# Nanobody substitutions against a ribbon-helix-helix protein

The target is a ribbon-helix-helix domain-containing protein from Pseudomonadota.

Target sequence: MCYVFAGQSPESYDFISRSVRLGGHSTSVRLEAKFWTIIDDIAEKQHMTTGQFLSLLYDEATELHGEVSNFASLLRCSCVMYLSQPADVINTAKHQLRVQAH

Starting nanobody, numbered sequentially rather than by an antibody scheme: EVQLVESGGGLVQPGGSLRLSCAASGFIVVIIVMSWVRQAPGKGLEWVATIEQSLQEKDYVDSVKGRFTISRDNAKKSLYLQMNSLRAEDTAVYYCAKVDAEHVNLDSRGQGTLVTVSS

Modelled complex:
Amino acid sequence: MCYVFAGQSPESYDFISRSVRLGGHSTSVRLEAKFWTIIDDIAEKQHMTTGQFLSLLYDEATELHGEVSNFASLLRCSCVMYLSQPADVINTAKHQLRVQAH
Amino acid sequence: EVQLVESGGGLVQPGGSLRLSCAASGFIVVIIVMSWVRQAPGKGLEWVATIEQSLQEKDYVDSVKGRFTISRDNAKKSLYLQMNSLRAEDTAVYYCAKVDAEHVNLDSRGQGTLVTVSS
Repeated sequence: MCYVFAGQSPESYDFISRSVRLGGHSTSVRLEAKFWTIIDDIAEKQHMTTGQFLSLLYDEATELHGEVSNFASLLRCSCVMYLSQPADVINTAKHQLRVQAH
Repeated sequence: EVQLVESGGGLVQPGGSLRLSCAASGFIVVIIVMSWVRQAPGKGLEWVATIEQSLQEKDYVDSVKGRFTISRDNAKKSLYLQMNSLRAEDTAVYYCAKVDAEHVNLDSRGQGTLVTVSS
């Protein structure tokens, strides 16, 4: 296991900064390249730009918690949550409730 | 505090259409799987449809396939159910719910919206 993780290309975890608008302000967000790949994929699948997705997530987090003290950390955790969802979440939901036919 | 508010129900004739809406707050909506469930009078809860946050995957209970369409607008924190070709057996209170890990979270659902299909 250690050899698989240590053998990753260094480019995959190089830091990349992007300028984004958050809460009406231009802000620099610095993340490892692999996280940007995941975030771009999430945004594309929701038919929005990465900037739109980040702004939406920031606004939701601010509305929920009042402020966001570490947006980069929120993004990394959100990526992990997105990737950790069961591959078969729809079938799980179906199985949980479909026996209520009678 | 999780808050889900369903609306758009009403009385319609068989073959009619309704569009249900769900306003979500109190969690990060854009990354969460959402479902519609329903409860007919005197019956238990039935799963109706689920849509992933990515919009790539959605599925429906067999009795509504081809008639119902689930959609979401993450910018508006809203979930929708377009119901066409309604039948008497679709009469129920409809709830939206979020999916926590492997389970539809029934404790967080709202009061629901009543759909009555009657001639």

All structures and binding effects here come from computation, not experiment.

## The CDR loops

Step 1. The starting binder has no reliable placement on the target, so its contacts are unknown. What does T50→D in CDR2 do?

Prediction: Predicted binding is reduced. The placement stays uncertain, so no contact explains the cost of the acidic side chain.

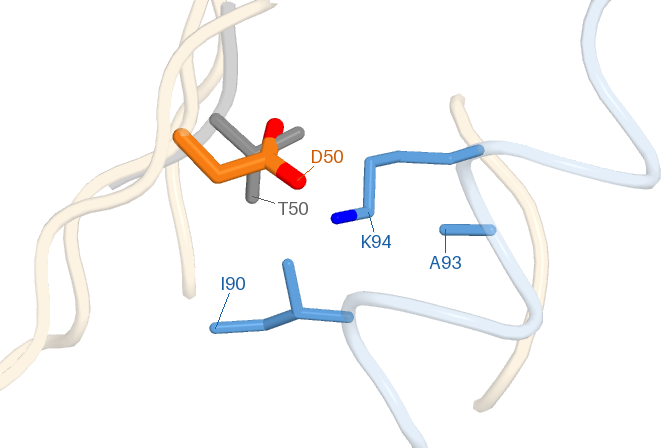
T50→D near target I90, A93 and K94, with the old side chain gray, the new one orange and target residues blue. Throughout, dashed lines are the polar contacts of just the one model drawn; the text counts only contacts that most of the models share.

Step 2. What follows from Q53→P, which puts a rigid ring at a CDR2 position with no assigned partner?

Prediction: Predicted binding is essentially unchanged. Proline restricts the backbone, but the binder still finds no definite site, and Q53 stays.

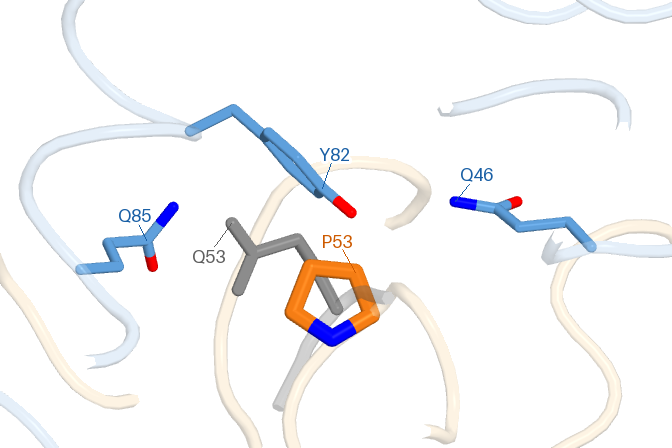
Q53→P near target Q46, Y82 and Q85.

Step 3. With contacts still unknown, how does the binder respond to V30→Y in CDR1 and T50→R in CDR2?

Prediction: It scores below the starting design. Both side chains grow, but without a dependable structure the loss cannot be traced to either.

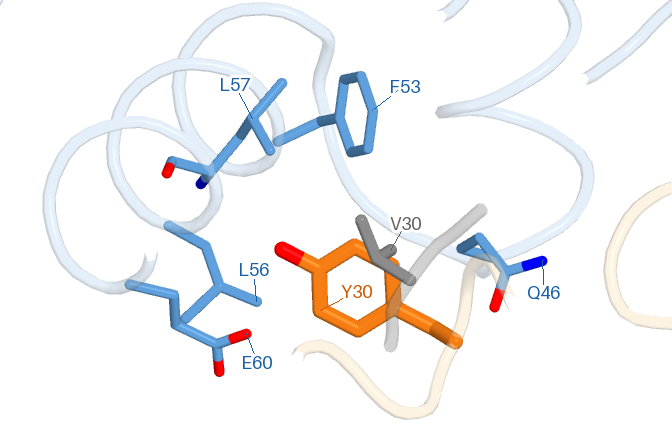
V30→Y near target F53, L56, L57 and E60.

Step 4. L55→Y in CDR2 and E102→W in CDR3 put aromatic rings at positions with no known partners. What is the effect?

Prediction: The variant comes out about level with the start and is not kept. The added aromatic surface does not settle where the binder sits.

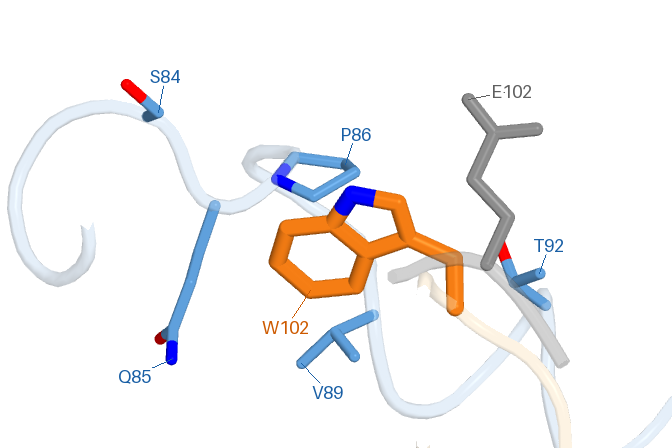
E102→W near target Q85, V89 and T92.

Step 5. Again from the unplaced start, what do S54→G in CDR2 and L106→I in CDR3 do?

Prediction: Predicted affinity holds about steady. A freer backbone and a differently branched side chain leave the placement unresolved, and the start remains the running best.

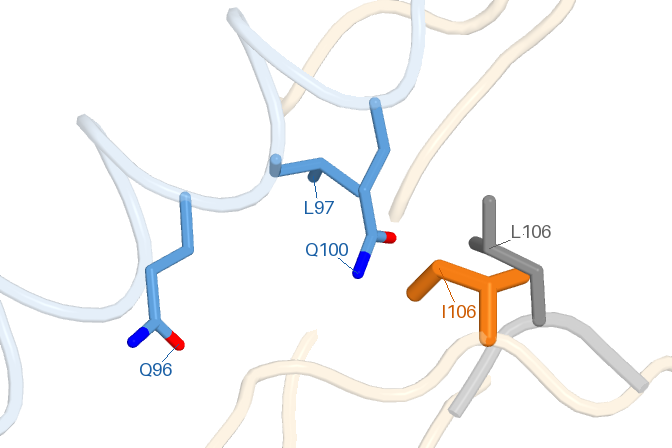
L106→I near target Q96, L97 and Q100.

Step 6. Neither binder I31 in CDR1 nor N105 in CDR3 has an assigned contact. What comes of I31→L with N105→V?

Prediction: Predicted binding is improved, and the pair enters the running best. The binder now has a credible placement, with L31 against target S78 and M81, and V105 against target Q96. Leucine may fit the helical surface better, and valine may favor an extended CDR3, but their contributions cannot be separated.

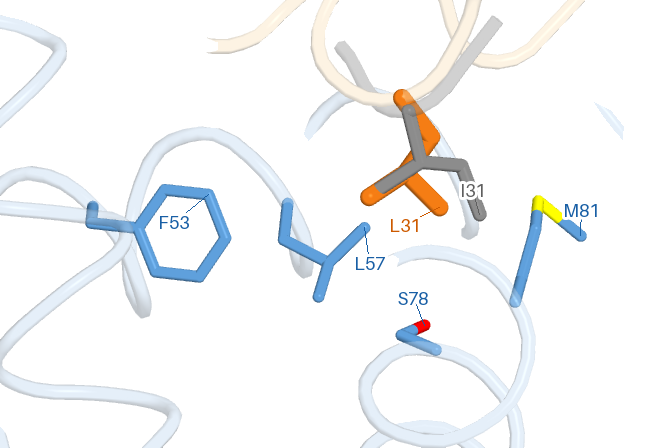
I31→L near target F53, L57, S78 and M81.

## CDR1, CDR3 and the target helices

Step 7. Binder V30 rests on target F53 and L56, its backbone hydrogen-bonded to Q46 and E60, while binder V99 in CDR3 has no lasting contact. What do V30→I and V99→F do?

Prediction: Predicted affinity rises, and both are carried forward. I30 touches target L57 as well as F53 and L56, and F99 lies against target Q85, V89, I90 and A93. Binder framework residue L45 also meets the target's V99. The larger side chains probably bury more nonpolar surface, though neither is tested alone.

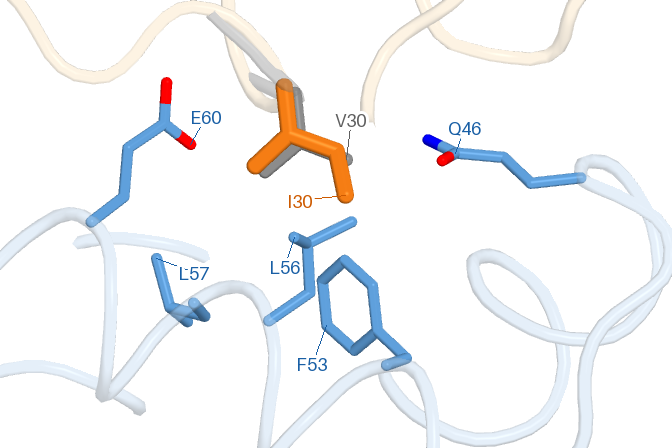
V30→I near target F53, L56 and L57.

Step 8. Binder F27 in CDR1 only grazes target E60 and L64. How does F27→V fare?

Prediction: It comes out behind in the prediction, so F27 stays. Valine keeps just a faint contact with target E60. Binder V33 loses its hold on target Q85 and I90, including a backbone hydrogen bond, and shifts to V89, while binder T50 and E52 pick up target I90 and V89, respectively. The ring may therefore support the shape of CDR1 despite touching little itself.

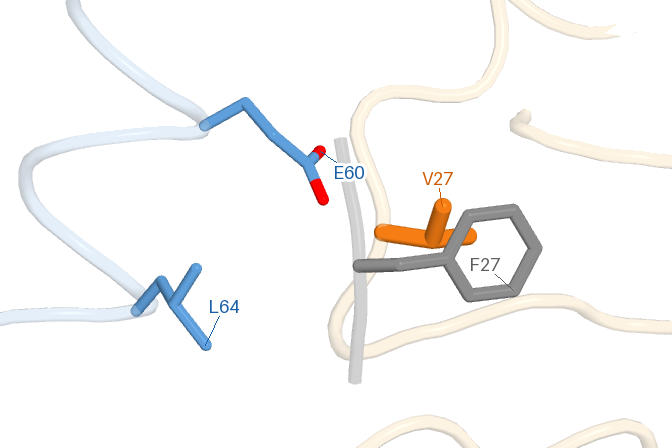
F27→V near target E60 and L64.

## CDR2 and target K45 to H47

Step 9. Binder Q53 leans on target Y82 and hydrogen-bonds through its backbone to target Q46. What does Q53→V change?

Prediction: The substitution is predicted to strengthen binding and joins the running best. Valine keeps both contacts. Binder L55 gains a backbone-to-backbone hydrogen bond with target K45 as binder Q56 leaves that residue, and binder I28 settles against target E60 and A61. A compact, branched side chain may help by seating the surrounding loops better.

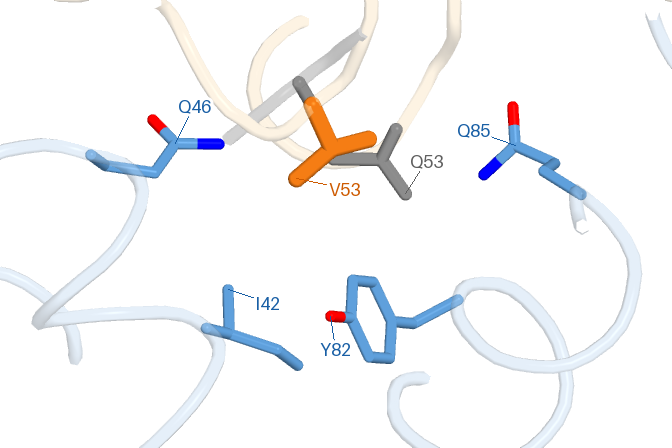
Q53→V near target I42, Q46, Y82 and Q85.

Step 10. Binder L55 pairs its backbone with target K45 and touches Q46 and H47, while binder Q56 hydrogen-bonds to target H47. What happens with L55→E and Q56→H?

Prediction: Predicted affinity falls, and the pair is dropped. H56 keeps the hydrogen bond and lies against target H47, but E55 only brushes target K45, and binder V53 loses its bond to target Q46. The loss of leucine's packing is a plausible cause, apparently not offset by placing an acid near lysine.

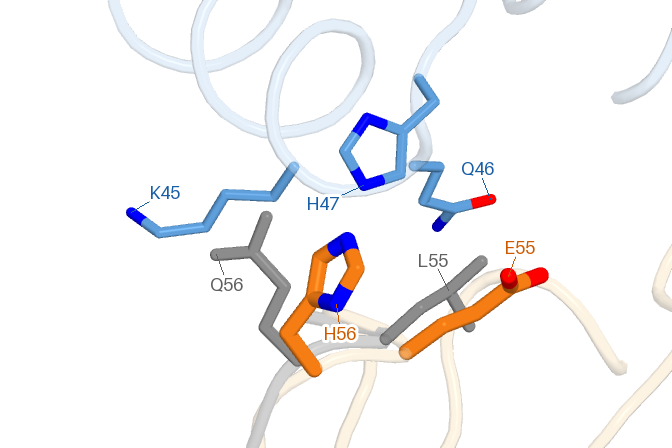
L55→E and Q56→H near target K45, Q46 and H47.

## The target's F53 patch and C-terminal strand

Step 11. Binder L31 contacts target F53, S78 and M81, with a backbone hydrogen bond to Q85, and binder S54 touches target K45. What do L31→P and S54→P do?

Prediction: Predicted binding is sharply reduced, and the running best stands. The binder no longer has a trustworthy placement. Proline lacks a backbone NH and restricts loop geometry, so either substitution, or both, could distort a contact loop.

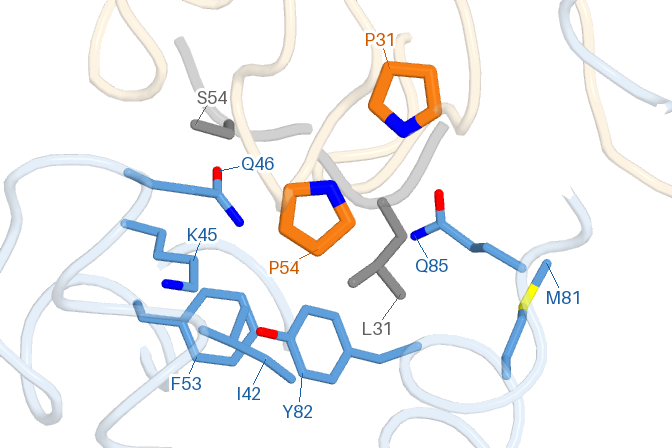
L31→P and S54→P near target K45, F53, M81 and Q85.

Step 12. Binder L106 nestles against target A93, K94 and L97 and pairs its backbone with Q96 and R98. Binder S108 pairs with target R98 and Q100, its side chain also bonding to the R98 backbone. What follows from L106→V and S108→F?

Prediction: The variant scores far below the running best. V106 retains target A93, L97 and a bond to Q96, while F108 simply rests on target L97. The backbone pairing with target R98 and Q100 disappears, as does binder L45's contact with target V99. Unzipping this sheet-like edge probably explains much of the loss.

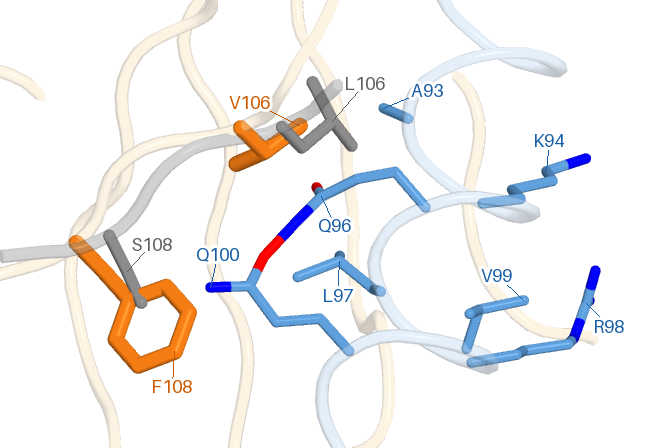
L106→V and S108→F near target A93, K94 and Q96 through Q100.

Step 13. Binder L31 sits among target F53, S78 and M81, and binder D59 in CDR2 forms a salt bridge with target K94. How do L31→W and D59→N fare?

Prediction: Predicted affinity falls steeply, and neither is kept. W31 reaches target I42, F53, L57, S78, C79 and Y82 but loses the backbone bond to Q85. N59 touches target I90 in place of the salt bridge, and binder L55 loses its bond to target K45. The bulky ring may displace the loops, and the missing charge may add to the cost.

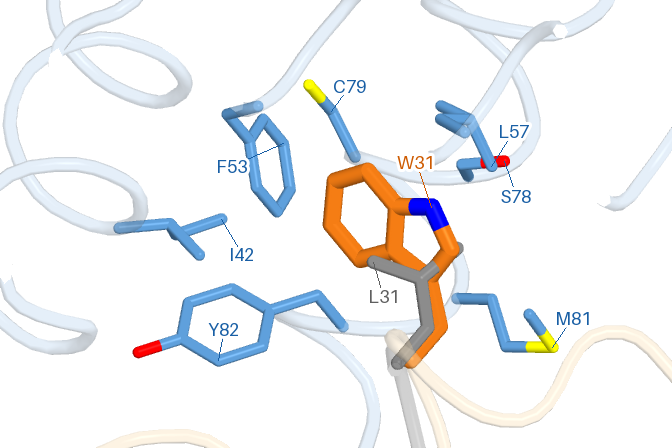
L31→W near target I42, F53, L57, S78, C79 and Y82.

Step 14. Binder I28 in CDR1 lies along target L57, E60, A61 and L64. What is the effect of I28→R?

Prediction: It is predicted to weaken binding, so I28 remains. Arginine moves to target L74 and hydrogen-bonds to S78, forming no salt bridge with E60. Binder L45 and Q56 gain contacts with target R98 and H47, respectively, but these apparently cannot replace the packing along the helix.

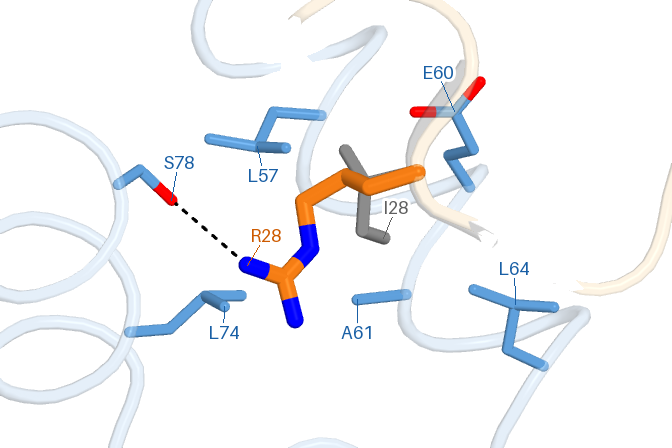
I28→R near target E60, L64, L74 and S78.

## Around target I90 and the neighboring patches

Step 15. Binder E52 in CDR2 hardly reaches target A87, and binder D107 in CDR3 forms a salt bridge with target R98. What do E52→Y and D107→Q do?

Prediction: The pair comes out ahead in the prediction and enters the running best. Y52 covers target A87 and I90, and Q107 hydrogen-bonds to target Q100. Target R98 loses its salt bridges to binder positions 100 and 107, and binder L31 and V104 lose target M81 and A93, respectively. The aromatic packing and new hydrogen bond may together outweigh these losses.

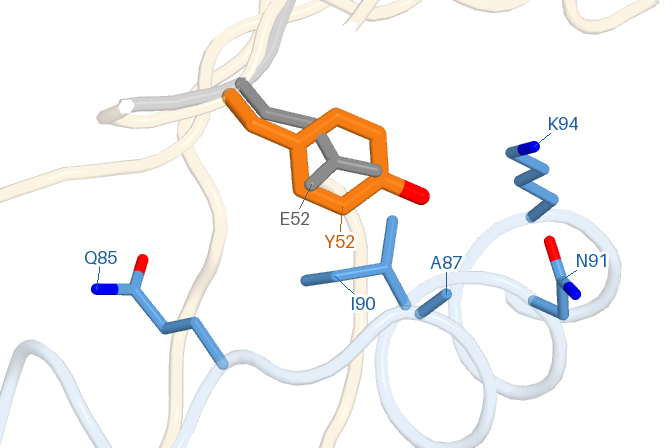
E52→Y near target A87, I90 and N91.

Step 16. Binder L31 now contacts target F53, L57 and S78, while binder T50 just skims target I90 and K94. What comes of L31→V with T50→V?

Prediction: Predicted binding is greatly reduced, and both are discarded. V31 keeps target F53 and the backbone bond to Q85 but no longer reaches L57 or S78. V50 touches as lightly as threonine did. An underfilled patch at position 31 is a likely reason, although a cost at position 50 cannot be excluded.

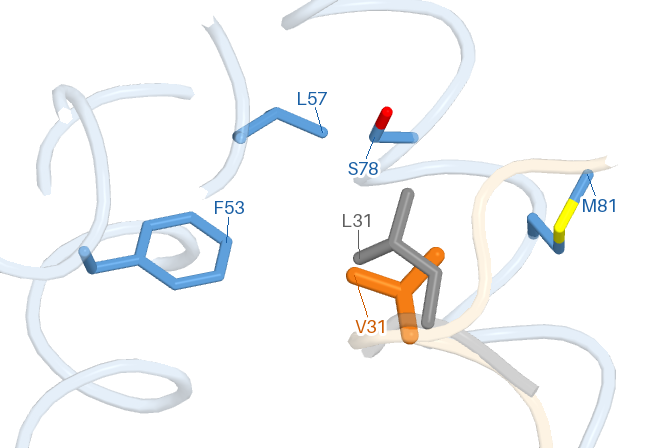
L31→V near target F53, L57, S78 and M81.

Step 17. Binder I28 touches target E60, A61 and L64, and binder L106 touches target A93, K94 and L97. How do I28→L and L106→Y compare?

Prediction: The variant scores below the running best. L28 adds target L57, while Y106 keeps its backbone pairing but loses target K94. Tyrosine may fit less snugly than leucine, though the altered branching at position 28 could also matter.

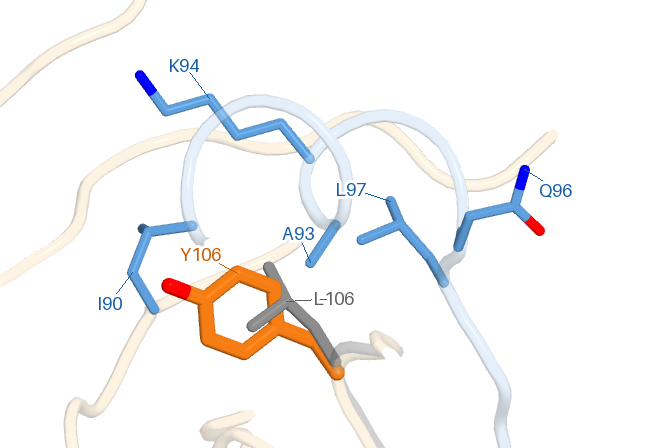
L106→Y near target A93, K94, Q96 and L97.

Step 18. Binder E102 has no persistent partner, and L106 still lies against target A93, K94 and L97. What happens when E102→Q accompanies L106→Y?

Prediction: Predicted affinity falls, leaving the running best in place. Q102 also lacks a steady partner, Y106 keeps leucine's contacts, and binder L31 regains target M81, so the contacts do not explain the drop. Tyrosine is shared with the previous step, which suggests, without isolating it, that it suits position 106 less well.

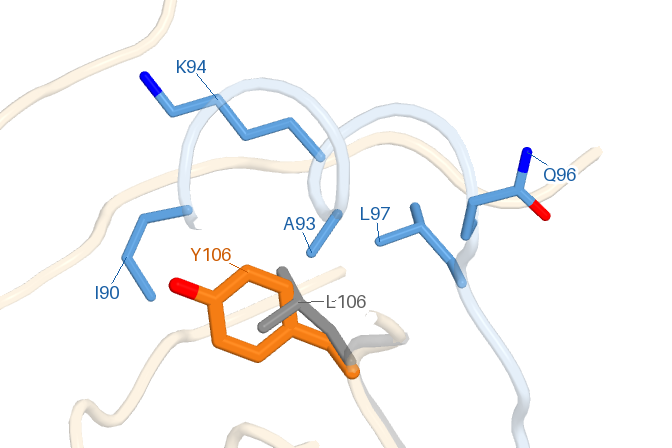
L106→Y near target I90, A93, K94 and L97.

## The whole interface

The best design comes from step 15 and carries V30→I, I31→L, E52→Y, Q53→V, V99→F, N105→V and D107→Q. Its predicted binding is greatly improved over the start, and its interface is modelled with confidence.

Final sequence: EVQLVESGGGLVQPGGSLRLSCAASGFIVILIVMSWVRQAPGKGLEWVATIYVSLQEKDYVDSVKGRFTISRDNAKKSLYLQMNSLRAEDTAVYYCAKFDAEHVVLQSRGQGTLVTVSS

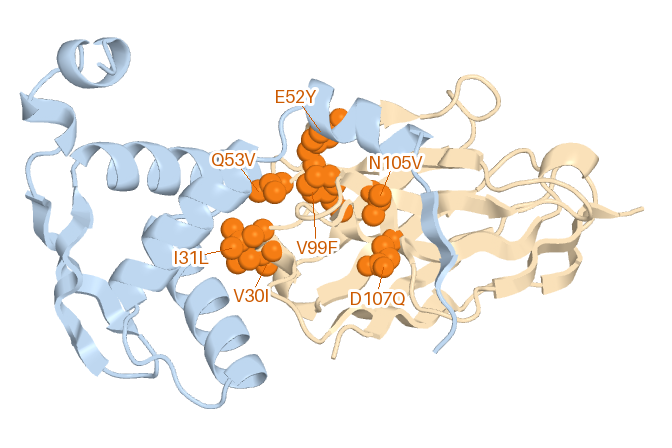
The final complex, with the target pale blue, the binder pale orange and side chains that differ from the start as orange spheres.

The predictions favor medium-sized aliphatic side chains in CDR1: I28 along the target's E60 to L64 helix, I30 on target F53 and L56, and L31 among target F53, L57 and S78. Binder F27 is preferred to valine despite its light contact.

In CDR2, they favor a compact V53 on target Y82, L55 beside target K45 and Q46, and an acidic D59 facing target K94. Aromatic rings at binder positions 52 and 99 appear to suit the nonpolar surface around target I90, although each arrives with another substitution.

In CDR3, they favor keeping L106 and a small, polar S108, whose backbones pair with target Q96, R98 and Q100. Binder V105 and Q107 add side-chain contacts along that edge, while framework V37, L45, W47 and Y95 cover target L97 and V99.

The predictions disfavor arginine at binder position 28 and aspartate at 50. From paired substitutions, they also caution against proline, tryptophan or valine at 31, proline at 54, glutamate at 55, valine or tyrosine at 106, and phenylalanine at 108. Overall, they favor added nonpolar packing where it leaves the backbone hydrogen bonds to the target intact.